# Designing a minibinder for a Nitrosopumilus Roadblock/LAMTOR2 protein

A tyrosine, with its broad ring and polar tip, stands on a β-strand of the target, a Roadblock/LAMTOR2 domain-containing protein from Nitrosopumilus. That strand and the neighbouring helices form the site considered here.

Target sequence: MNELNIVDQEKFLNSIMNISGNIRYVMVYDLQGNMIHKRIMDGITDHLTEQENITALNHTIESWNFRNSLSEKIGNAHYTLQVYDNLMRVIFPFGNEMLLIVTLDNAGAPNDIIHRIQKIIG

Starting minibinder, 70 residues: SFDFPLTDDELDDLARRVKSKAKGRELVIPLLTARGEEYIVFFWPDTGIATIPMKDDRGFEVFIELPVPN

Co-folded model of the target and the binder:
Amino acid sequence: MNELNIVDQEKFLNSIMNISGNIRYVMVYDLQGNMIHKRIMDGITDHLTEQENITALNHTIESWNFRNSLSEKIGNAHYTLQVYDNLMRVIFPFGNEMLLIVTLDNAGAPNDIIHRIQKIIG
Amino acid sequence: SFDFPLTDDELDDLARRVKSKAKGRELVIPLLTARGEEYIVFFWPDTGIATIPMKDDRGFEVFIELPVPN
């Protein structure tokens, strides 16, 4: 939807957050770097520094542009999985010119989480 | 189920191979992993991010991104 379900976005964020206890944050950004929505799992007290969030966002937007440049050669990418020692991020194209970013503990295979997110946004 | 195509050791080895092969603005690096798998790695020297196109367990085209230490 093009107003992009703004009215329903709280229900949407809750449905994402409820998929797994491994989900730390759910964020929606536009391609200009503006944060549209953010939800943090209840009981999570941090530990994202502001600099880490800014750095991750900058890389995500640059990666998005890079993926668009590759689509003629390898097809459209469905998501990006970023892998770090202690966390993972999954980035999905979302609505018109927005990105859904879901941050997870790196504590197991993210397959079911990714599949459920795609079912929700699909 | 989705298995990551690389173990932690293989990711470290891939990162070292990307770093050793990237020269200036080189963005496309063909690599052979220790397990004999061939990948095309896209590397951004300014950010140190390697991007690897793969397929997930459902056959979807996806990207695995990992930092490559400088």
């Amino acid at each position: 939807m093009n107003e992009l379900n703004i009215v329903d976005q709280e229900k949407f964020l809750n449905s994402i957050m409820n998929i797994s206890g491994n989900i730390r944050y759910v964020m929606v950004y536009d391609l200009q770097g503006n944060m549209i929505h953010k939800r943090i799992m209840d009981g999570i007290t941090d530990h994202l520094t502001e600099q880490e969030n800014i750095t991750a966002l900058n890389h995500t937007i640059e990666s998005w542009n890079f993926r668009n440049s590759l689509s003629e050669k390898i097809g459209n990418a469905h998501y990006t999985l970023q892998v770090y020692d202690n966390l993972m991020r999954v980035i999905f194209p979302f609505g018109n010119e927005m990105l859904l970013i879901v941050t997870l503990d790196n504590a197991g295979a993210p397959n079911d989480i990714i599949h459920r997110i795609q079912k929700i946004i699909g | 189920s989705f298995d990551f195509p690389l173990t932690d050791d293989e990711l470290d080895d891939l990162a070292r191979r990307v770093k050793s092969k990237a020269k200036g603005r080189e963005l496309v690096i063909p690599l052979l992993t220790a397990r004999g798998e061939e990948y095309i790695v896209f590397f951004w020297p300014d950010t140190g991010i390697a991007t690897i196109p793969m397929k997930d367990d459902r056959g979807f085209e996806v990207f695995i991104e990992l930092p490559v230490p400088n």

Every structure and every verdict on binding below comes from computation, and none from experiment. All substitutions are in the binder, and each design is compared with its parent sequence, the best one so far.

## The strand pairing and its surroundings

What happens when F2I, in the binder's N-terminal loop, is combined with F60Q, in its fourth strand? The design ranks better and becomes the parent sequence. The starting binder has no reliably modelled placement, whereas Ile2 now rests on target Val83, and Gln60 hydrogen-bonds to target His78 and Gln118. An amide offers bonds that a phenyl ring cannot, but either substitution could account for the gain.

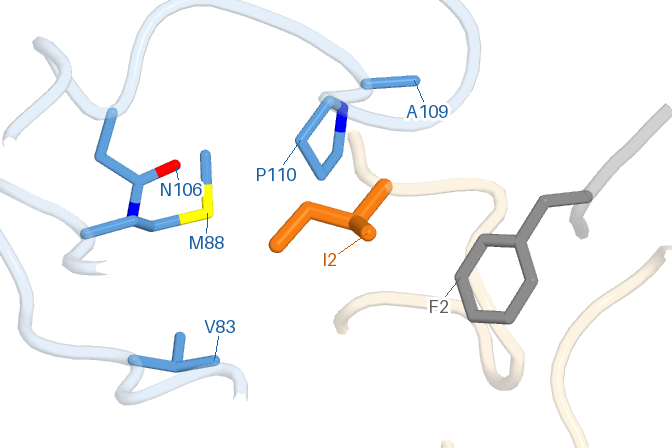
F2I is shown near target Val83, Met88 and Pro110, with the old side chain gray, the new one orange and target residues blue. These views use one predicted model apiece and draw its polar contacts as dashes; some don't hold up in repeat predictions, and the text doesn't count them.

How does F63W, further along the fourth strand, fare? It ranks about the same and is not kept. Like phenylalanine, tryptophan lies against target Arg67, Ile74 and Thr80, its backbone paired with Tyr79 and Leu81. It also reaches target Ala77, but contacts lost elsewhere with target Phe66 and Ile74 may offset the gains.

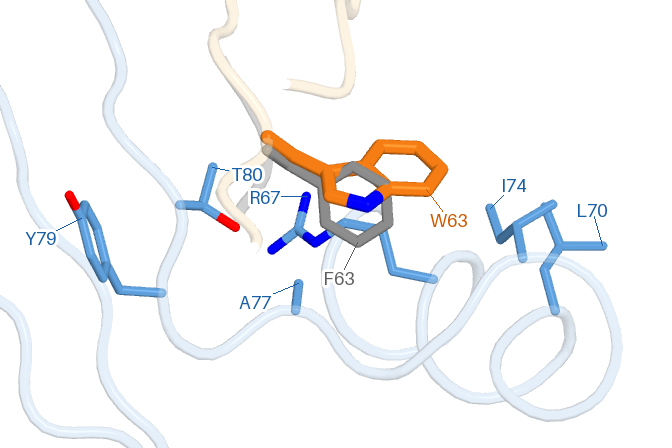
F63W is shown with target Arg67, Ile74, Ala77 and Thr80.

What does E61N do on the same strand? It is predicted to be harmless, without improving on the parent sequence, which stays. Asn61 retains the backbone pairing with target His78 and adds a hydrogen bond to the backbone of target Asn76. Meanwhile, binder Phe42 leaves target Phe66 and binder Glu65 loses its bond to target Ser63, so the effects may cancel.

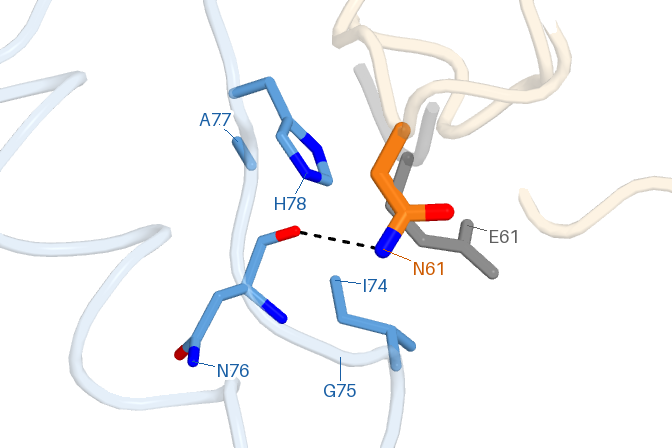
E61N appears beside target Asn76, Ala77 and His78.

What if F63D replaces the ring at position 63 with an acid? This design is predicted to bind more tightly, and it is carried forward. Asp63 gives up target Ile74 but preserves the strand pairing and forms a salt bridge with target Arg67, while binder Trp44 gains contact with target Ser63. Answering the arginine's charge seems worth more than laying either aromatic ring against it.

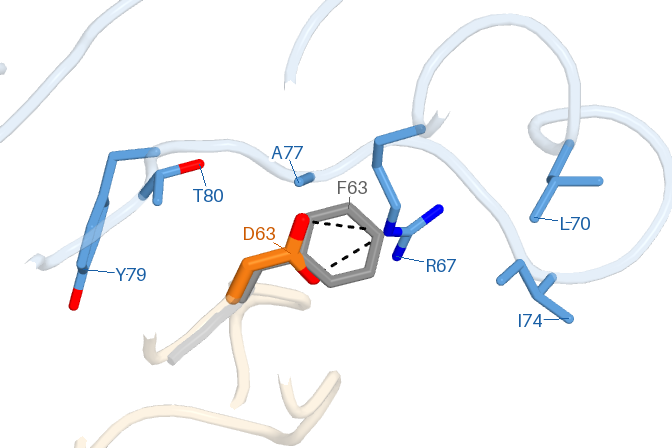
F63D is shown with target Arg67, Ile74 and Thr80.

How does the binder respond to E26R, in a loop, together with F42H, in the second strand? It ranks far worse and can no longer be placed with confidence. In the parent sequence, Glu26 has no lasting target contact, while Phe42 sits against target Phe66, Leu70 and Ile74. A polar histidine on this hydrophobic patch is the likelier cause, although it is not tested alone.

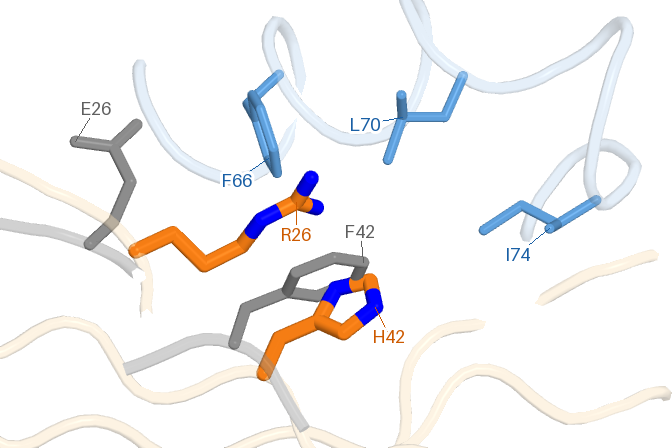
F42H, made together with E26R, is shown with target Phe66, Leu70 and Ile74.

What follows from V62K, back on the fourth strand? Predicted binding is far weaker, with no dependable model of the complex. Binder Val62 normally lies against the ring of target Tyr79. Lysine brings length and charge where there was a compact, strand-favoring side chain, which probably upsets both packing and pairing.

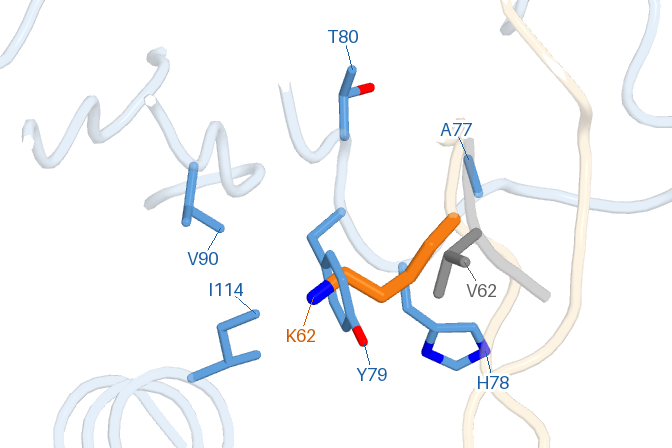
V62K appears with target His78, Tyr79, Val90 and Ile114.

Where does P67W, toward the end of that strand, rank? It ranks worse. Both proline and tryptophan touch target Tyr84, so the larger ring finds no new partner, and binder Trp44 loses target His59 and Ser63. The added bulk may shift the binder away from the target helix.

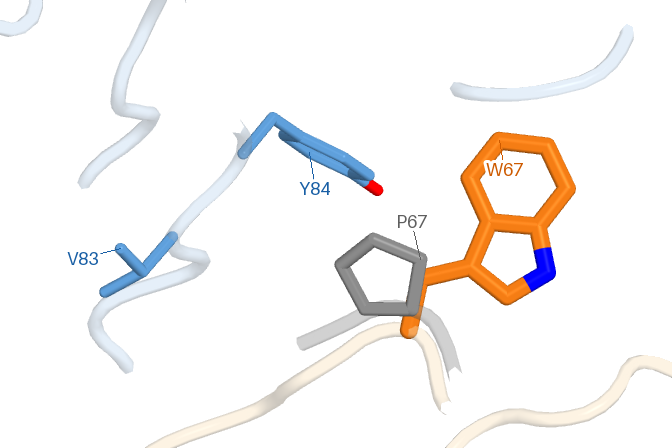
P67W is shown beside target Val83 and Tyr84.

Does removing a charge with E61Q matter? The substitution is predicted to be tolerated, with no clear gain, and the parent sequence stands. Glutamine and glutamate pair with target His78 through the backbone alone, which suggests that the charge here counts for little.

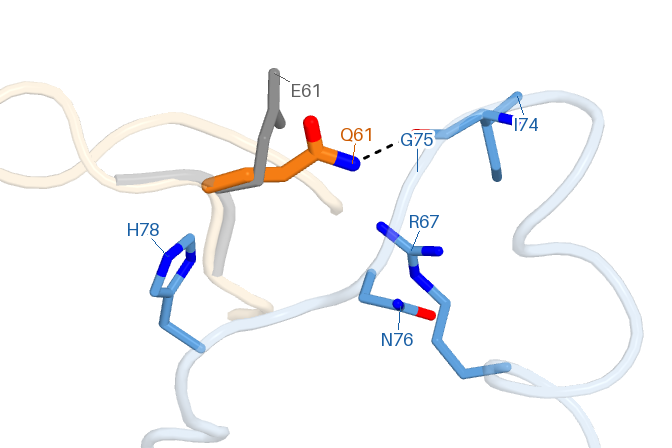
E61Q is shown with target Arg67, Asn76 and His78.

And what of E61N, now that the binder carries Asp63? This time it is predicted to be advantageous, and it joins the parent sequence. Asn61 again reaches the backbone of target Asn76 and engages target His78 more fully than glutamate does. Binder Gln60 gains contact with target Tyr79 as binder Phe4 loses it, and the earlier losses at binder Phe42 and Glu65 do not recur. The short amide apparently suits this target loop, with a benefit that depends on the surrounding sequence.

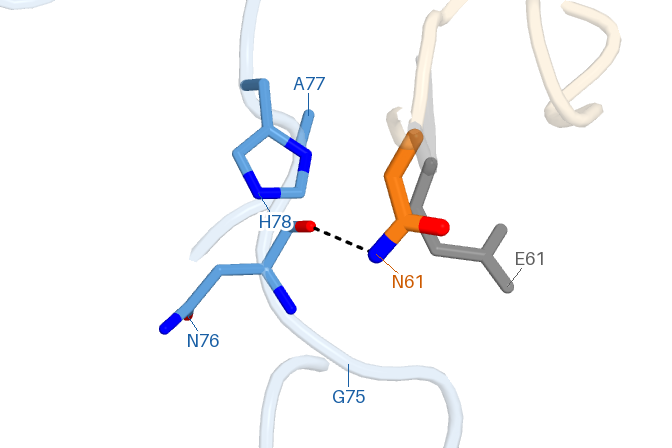
E61N appears with target Gly75, Asn76, Ala77 and His78.

## The sheet facing the target helix

What is the effect of D46K, a charge reversal in the loop after the binder's second strand? The design is predicted to bind worse. Neither residue holds a steady contact with the target, though nearby binder Trp44 loses target Glu62. The effect may be indirect, and the contacts do not fully explain it.

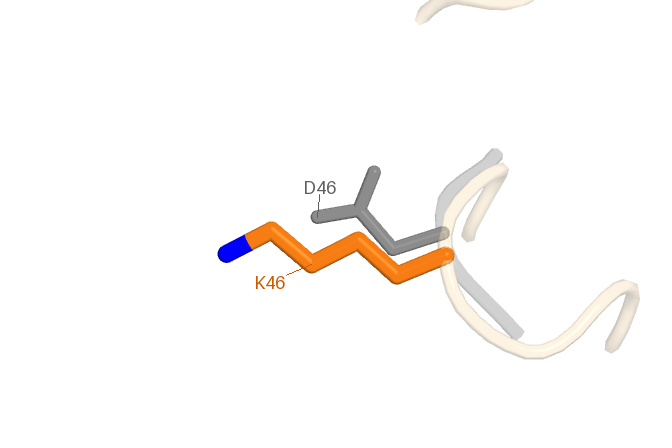
D46K is shown with no target residue near enough to draw.

How does W44D, in the second strand itself, compare? It is predicted to be harmful. Trp44 spreads across target His59, Glu62, Ser63 and Phe66, and aspartate keeps none of these contacts. A short acid probably cannot cover that helical surface and may be repelled by target Glu62. Losses extend elsewhere, including the bond from binder Glu65 to target His59.

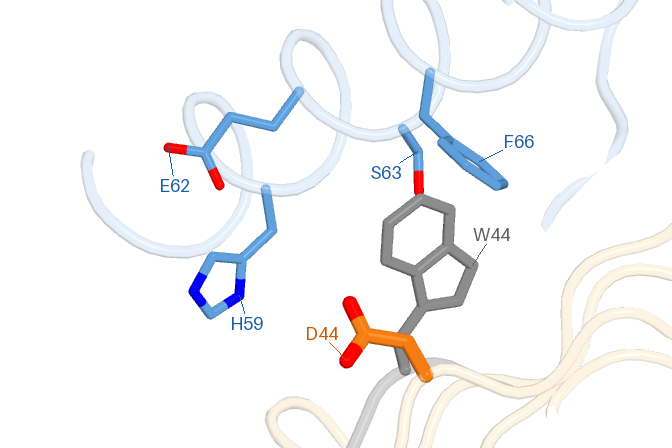
W44D is shown with target His59, Glu62, Ser63 and Phe66.

What comes of pairing D12R, in the first helix, with I40L, in the second strand? The pair ranks better, and both substitutions are retained. Leu40 reaches target Ile74, where isoleucine made no steady contact, while position 12 stays off the interface. Binder Pro53 also gains target Arg67, and binder Asp57 loses target Asn111. Better hydrophobic coverage by leucine is plausible, but a contribution from D12R cannot be excluded.

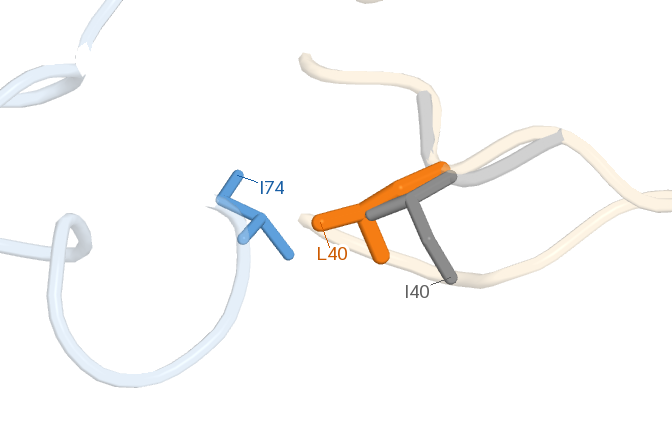
I40L appears next to target Ile74.

## The far end of the fourth strand and the flanking loops

What happens when I64Q and E65Y alter neighbours on the fourth strand? The design ranks far worse and has no convincing docked arrangement. In the parent sequence, Ile64 rests on target Leu81, and Glu65 hydrogen-bonds to target His59, Ser63 and Gln82. Glutamine makes a hydrophobic contact polar, and tyrosine puts a bulky ring into a polar network, so either could be responsible.

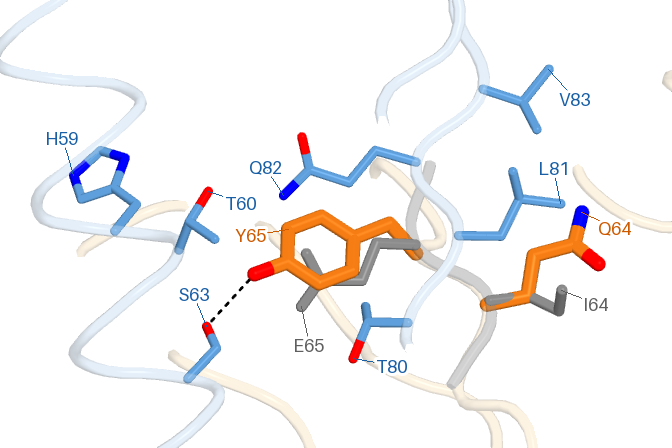
I64Q and E65Y are shown with target His59, Ser63, Leu81 and Gln82.

How does the single substitution E65W fare? It is predicted to bind far more weakly. Trp65 preserves backbone pairing with target Leu81 and Val83 and lies against target Thr60, Ser63, Thr80 and Gln82. However, the glutamate's side-chain hydrogen bonds vanish, and binder Trp44 and Ile49 lose target His59. Packing appears to be a poor replacement for those polar bonds.

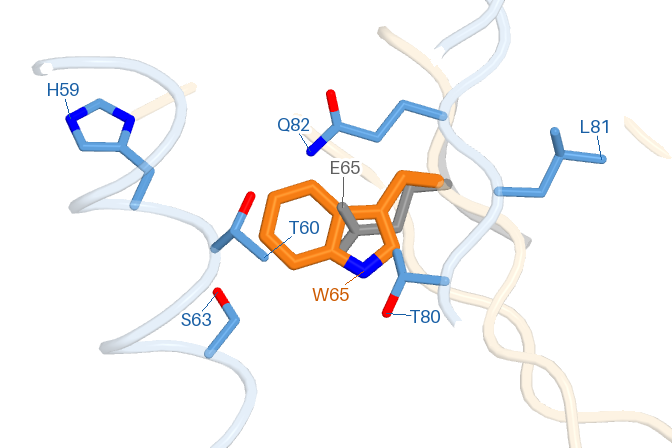
E65W is shown with target His59, Thr60, Ser63 and Gln82.

What does D57L do in the loop before the fourth strand? It is predicted to be severely damaging, leaving the binder's placement uncertain. Asp57 hydrogen-bonds to target His115, which a leucine side chain cannot do. Losing that bond while adding hydrophobic bulk to a polar spot may explain the fall.

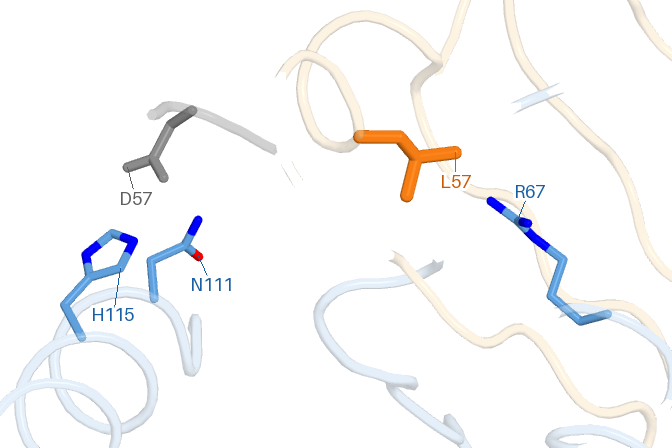
D57L appears with target Arg67, Asn111 and His115.

What if I2F restores the original N-terminal loop while D8L changes the first helix? The ranking hardly moves, and neither substitution is kept. Phe2 covers target Leu81, Val83 and Met88 as isoleucine does, but misses Pro110, and Leu8 only grazes target Val83. This patch seems to accept either hydrophobic residue at position 2, at least alongside Leu8.

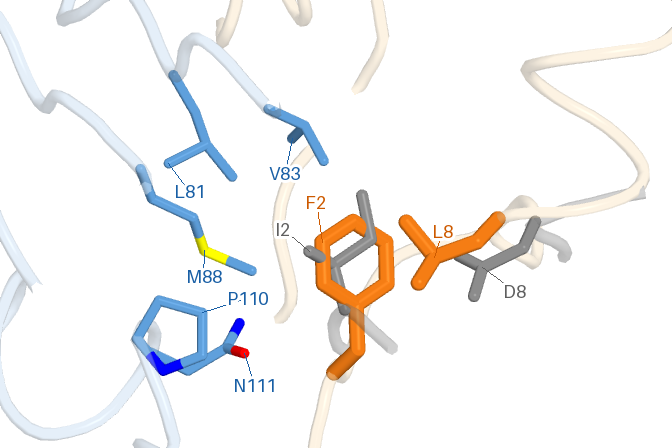
I2F and D8L are shown with target Leu81, Val83, Met88 and Pro110.

Where does a design carrying D3I, in the N-terminal loop, and E65K rank? It falls far below the parent sequence, and no trustworthy complex emerges. Binder Asp3 makes a backbone hydrogen bond to target Asn111, which isoleucine could in principle preserve. Suspicion therefore falls on the charge reversal at position 65, though this pair cannot separate the effects.

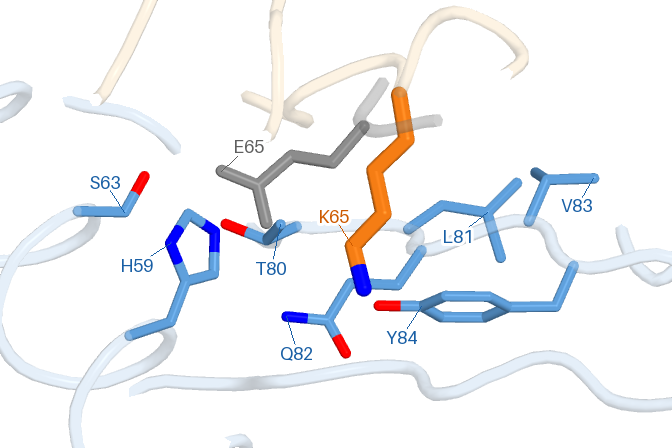
E65K is shown with target His59, Ser63, Thr80 and Gln82.

What, then, does E65K do alone? It too ranks far worse and lacks a reliable placement, so it is sufficient for such a drop. Lysine's charged tip cannot accept hydrogen bonds as glutamate can among target His59, Ser63 and Gln82. A need for that carboxylate would also fit the tyrosine and tryptophan designs.

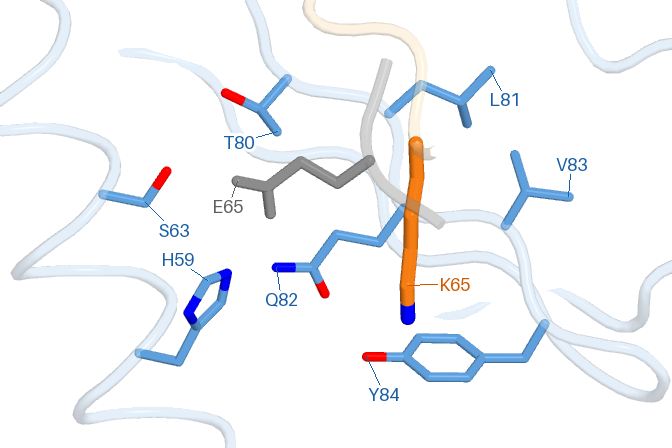
E65K appears with target His59, Ser63, Gln82 and Tyr84.

How do the loop substitutions F4K and D57A fare together? The design is predicted to bind worse. Phe4 lies on target Leu81 and Asn111, and Asp57 bonds to target His115, whereas neither replacement stays in touch with the target. Their shares of the loss are unknown. Still, the drop is smaller than with D57L, suggesting that leucine costs more than the missing hydrogen bond.

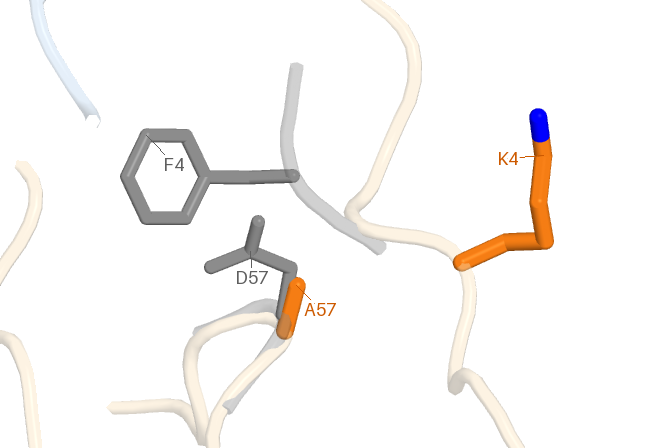
F4K and D57A are shown with no target residue close enough to draw.

## What the target asks of a binder

The best design overall carries F2I, D12R, I40L, F60Q, E61N and F63D, and it ranks far better than the start.

Its sequence: SIDFPLTDDELRDLARRVKSKAKGRELVIPLLTARGEEYLVFFWPDTGIATIPMKDDRGQNVDIELPVPN

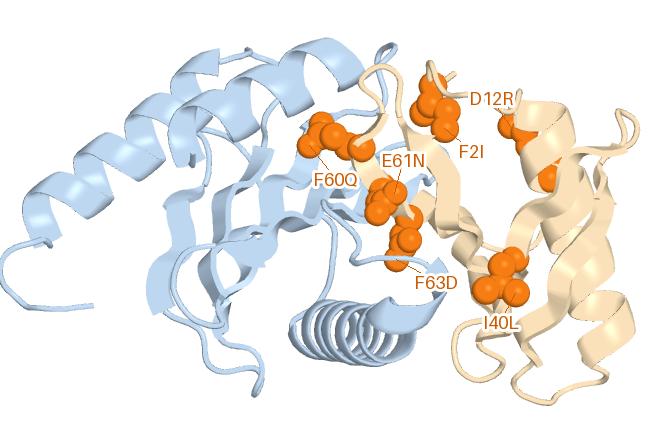
The whole final complex shows the target in pale blue, the binder in pale orange and the side chains that differ from the start as orange spheres.

The predictions favor a binder strand that pairs, backbone to backbone, with the target from His78 to Val83. Along it, polar and hydrophobic side chains alternate. Binder Asn61 meets the backbone of target Asn76, Asp63 answers the charge of target Arg67, and Glu65 bonds to target His59, Ser63 and Gln82. Between them, binder Val62 and Ile64 cover target Tyr79 and Leu81.

Around that strand, the models prefer hydrophobic binder residues at positions 40 and 42 against target Phe66, Leu70 and Ile74, and a broad aromatic at position 44 across target His59, Ser63 and Phe66. They also favor hydrophobic residues at binder positions 2 and 4 around target Leu81, and an aspartate at position 57 for target His115.

The predictions argue against replacing binder Glu65 with a ring or a positive charge, putting lysine at position 62 or leucine at 57, and making the hydrophobic contacts polar. Lysine at binder position 46 is also disfavored, for less clear reasons. Extra bulk alone brings no predicted benefit, since tryptophan is neutral at position 63 and harmful at 65 and 67.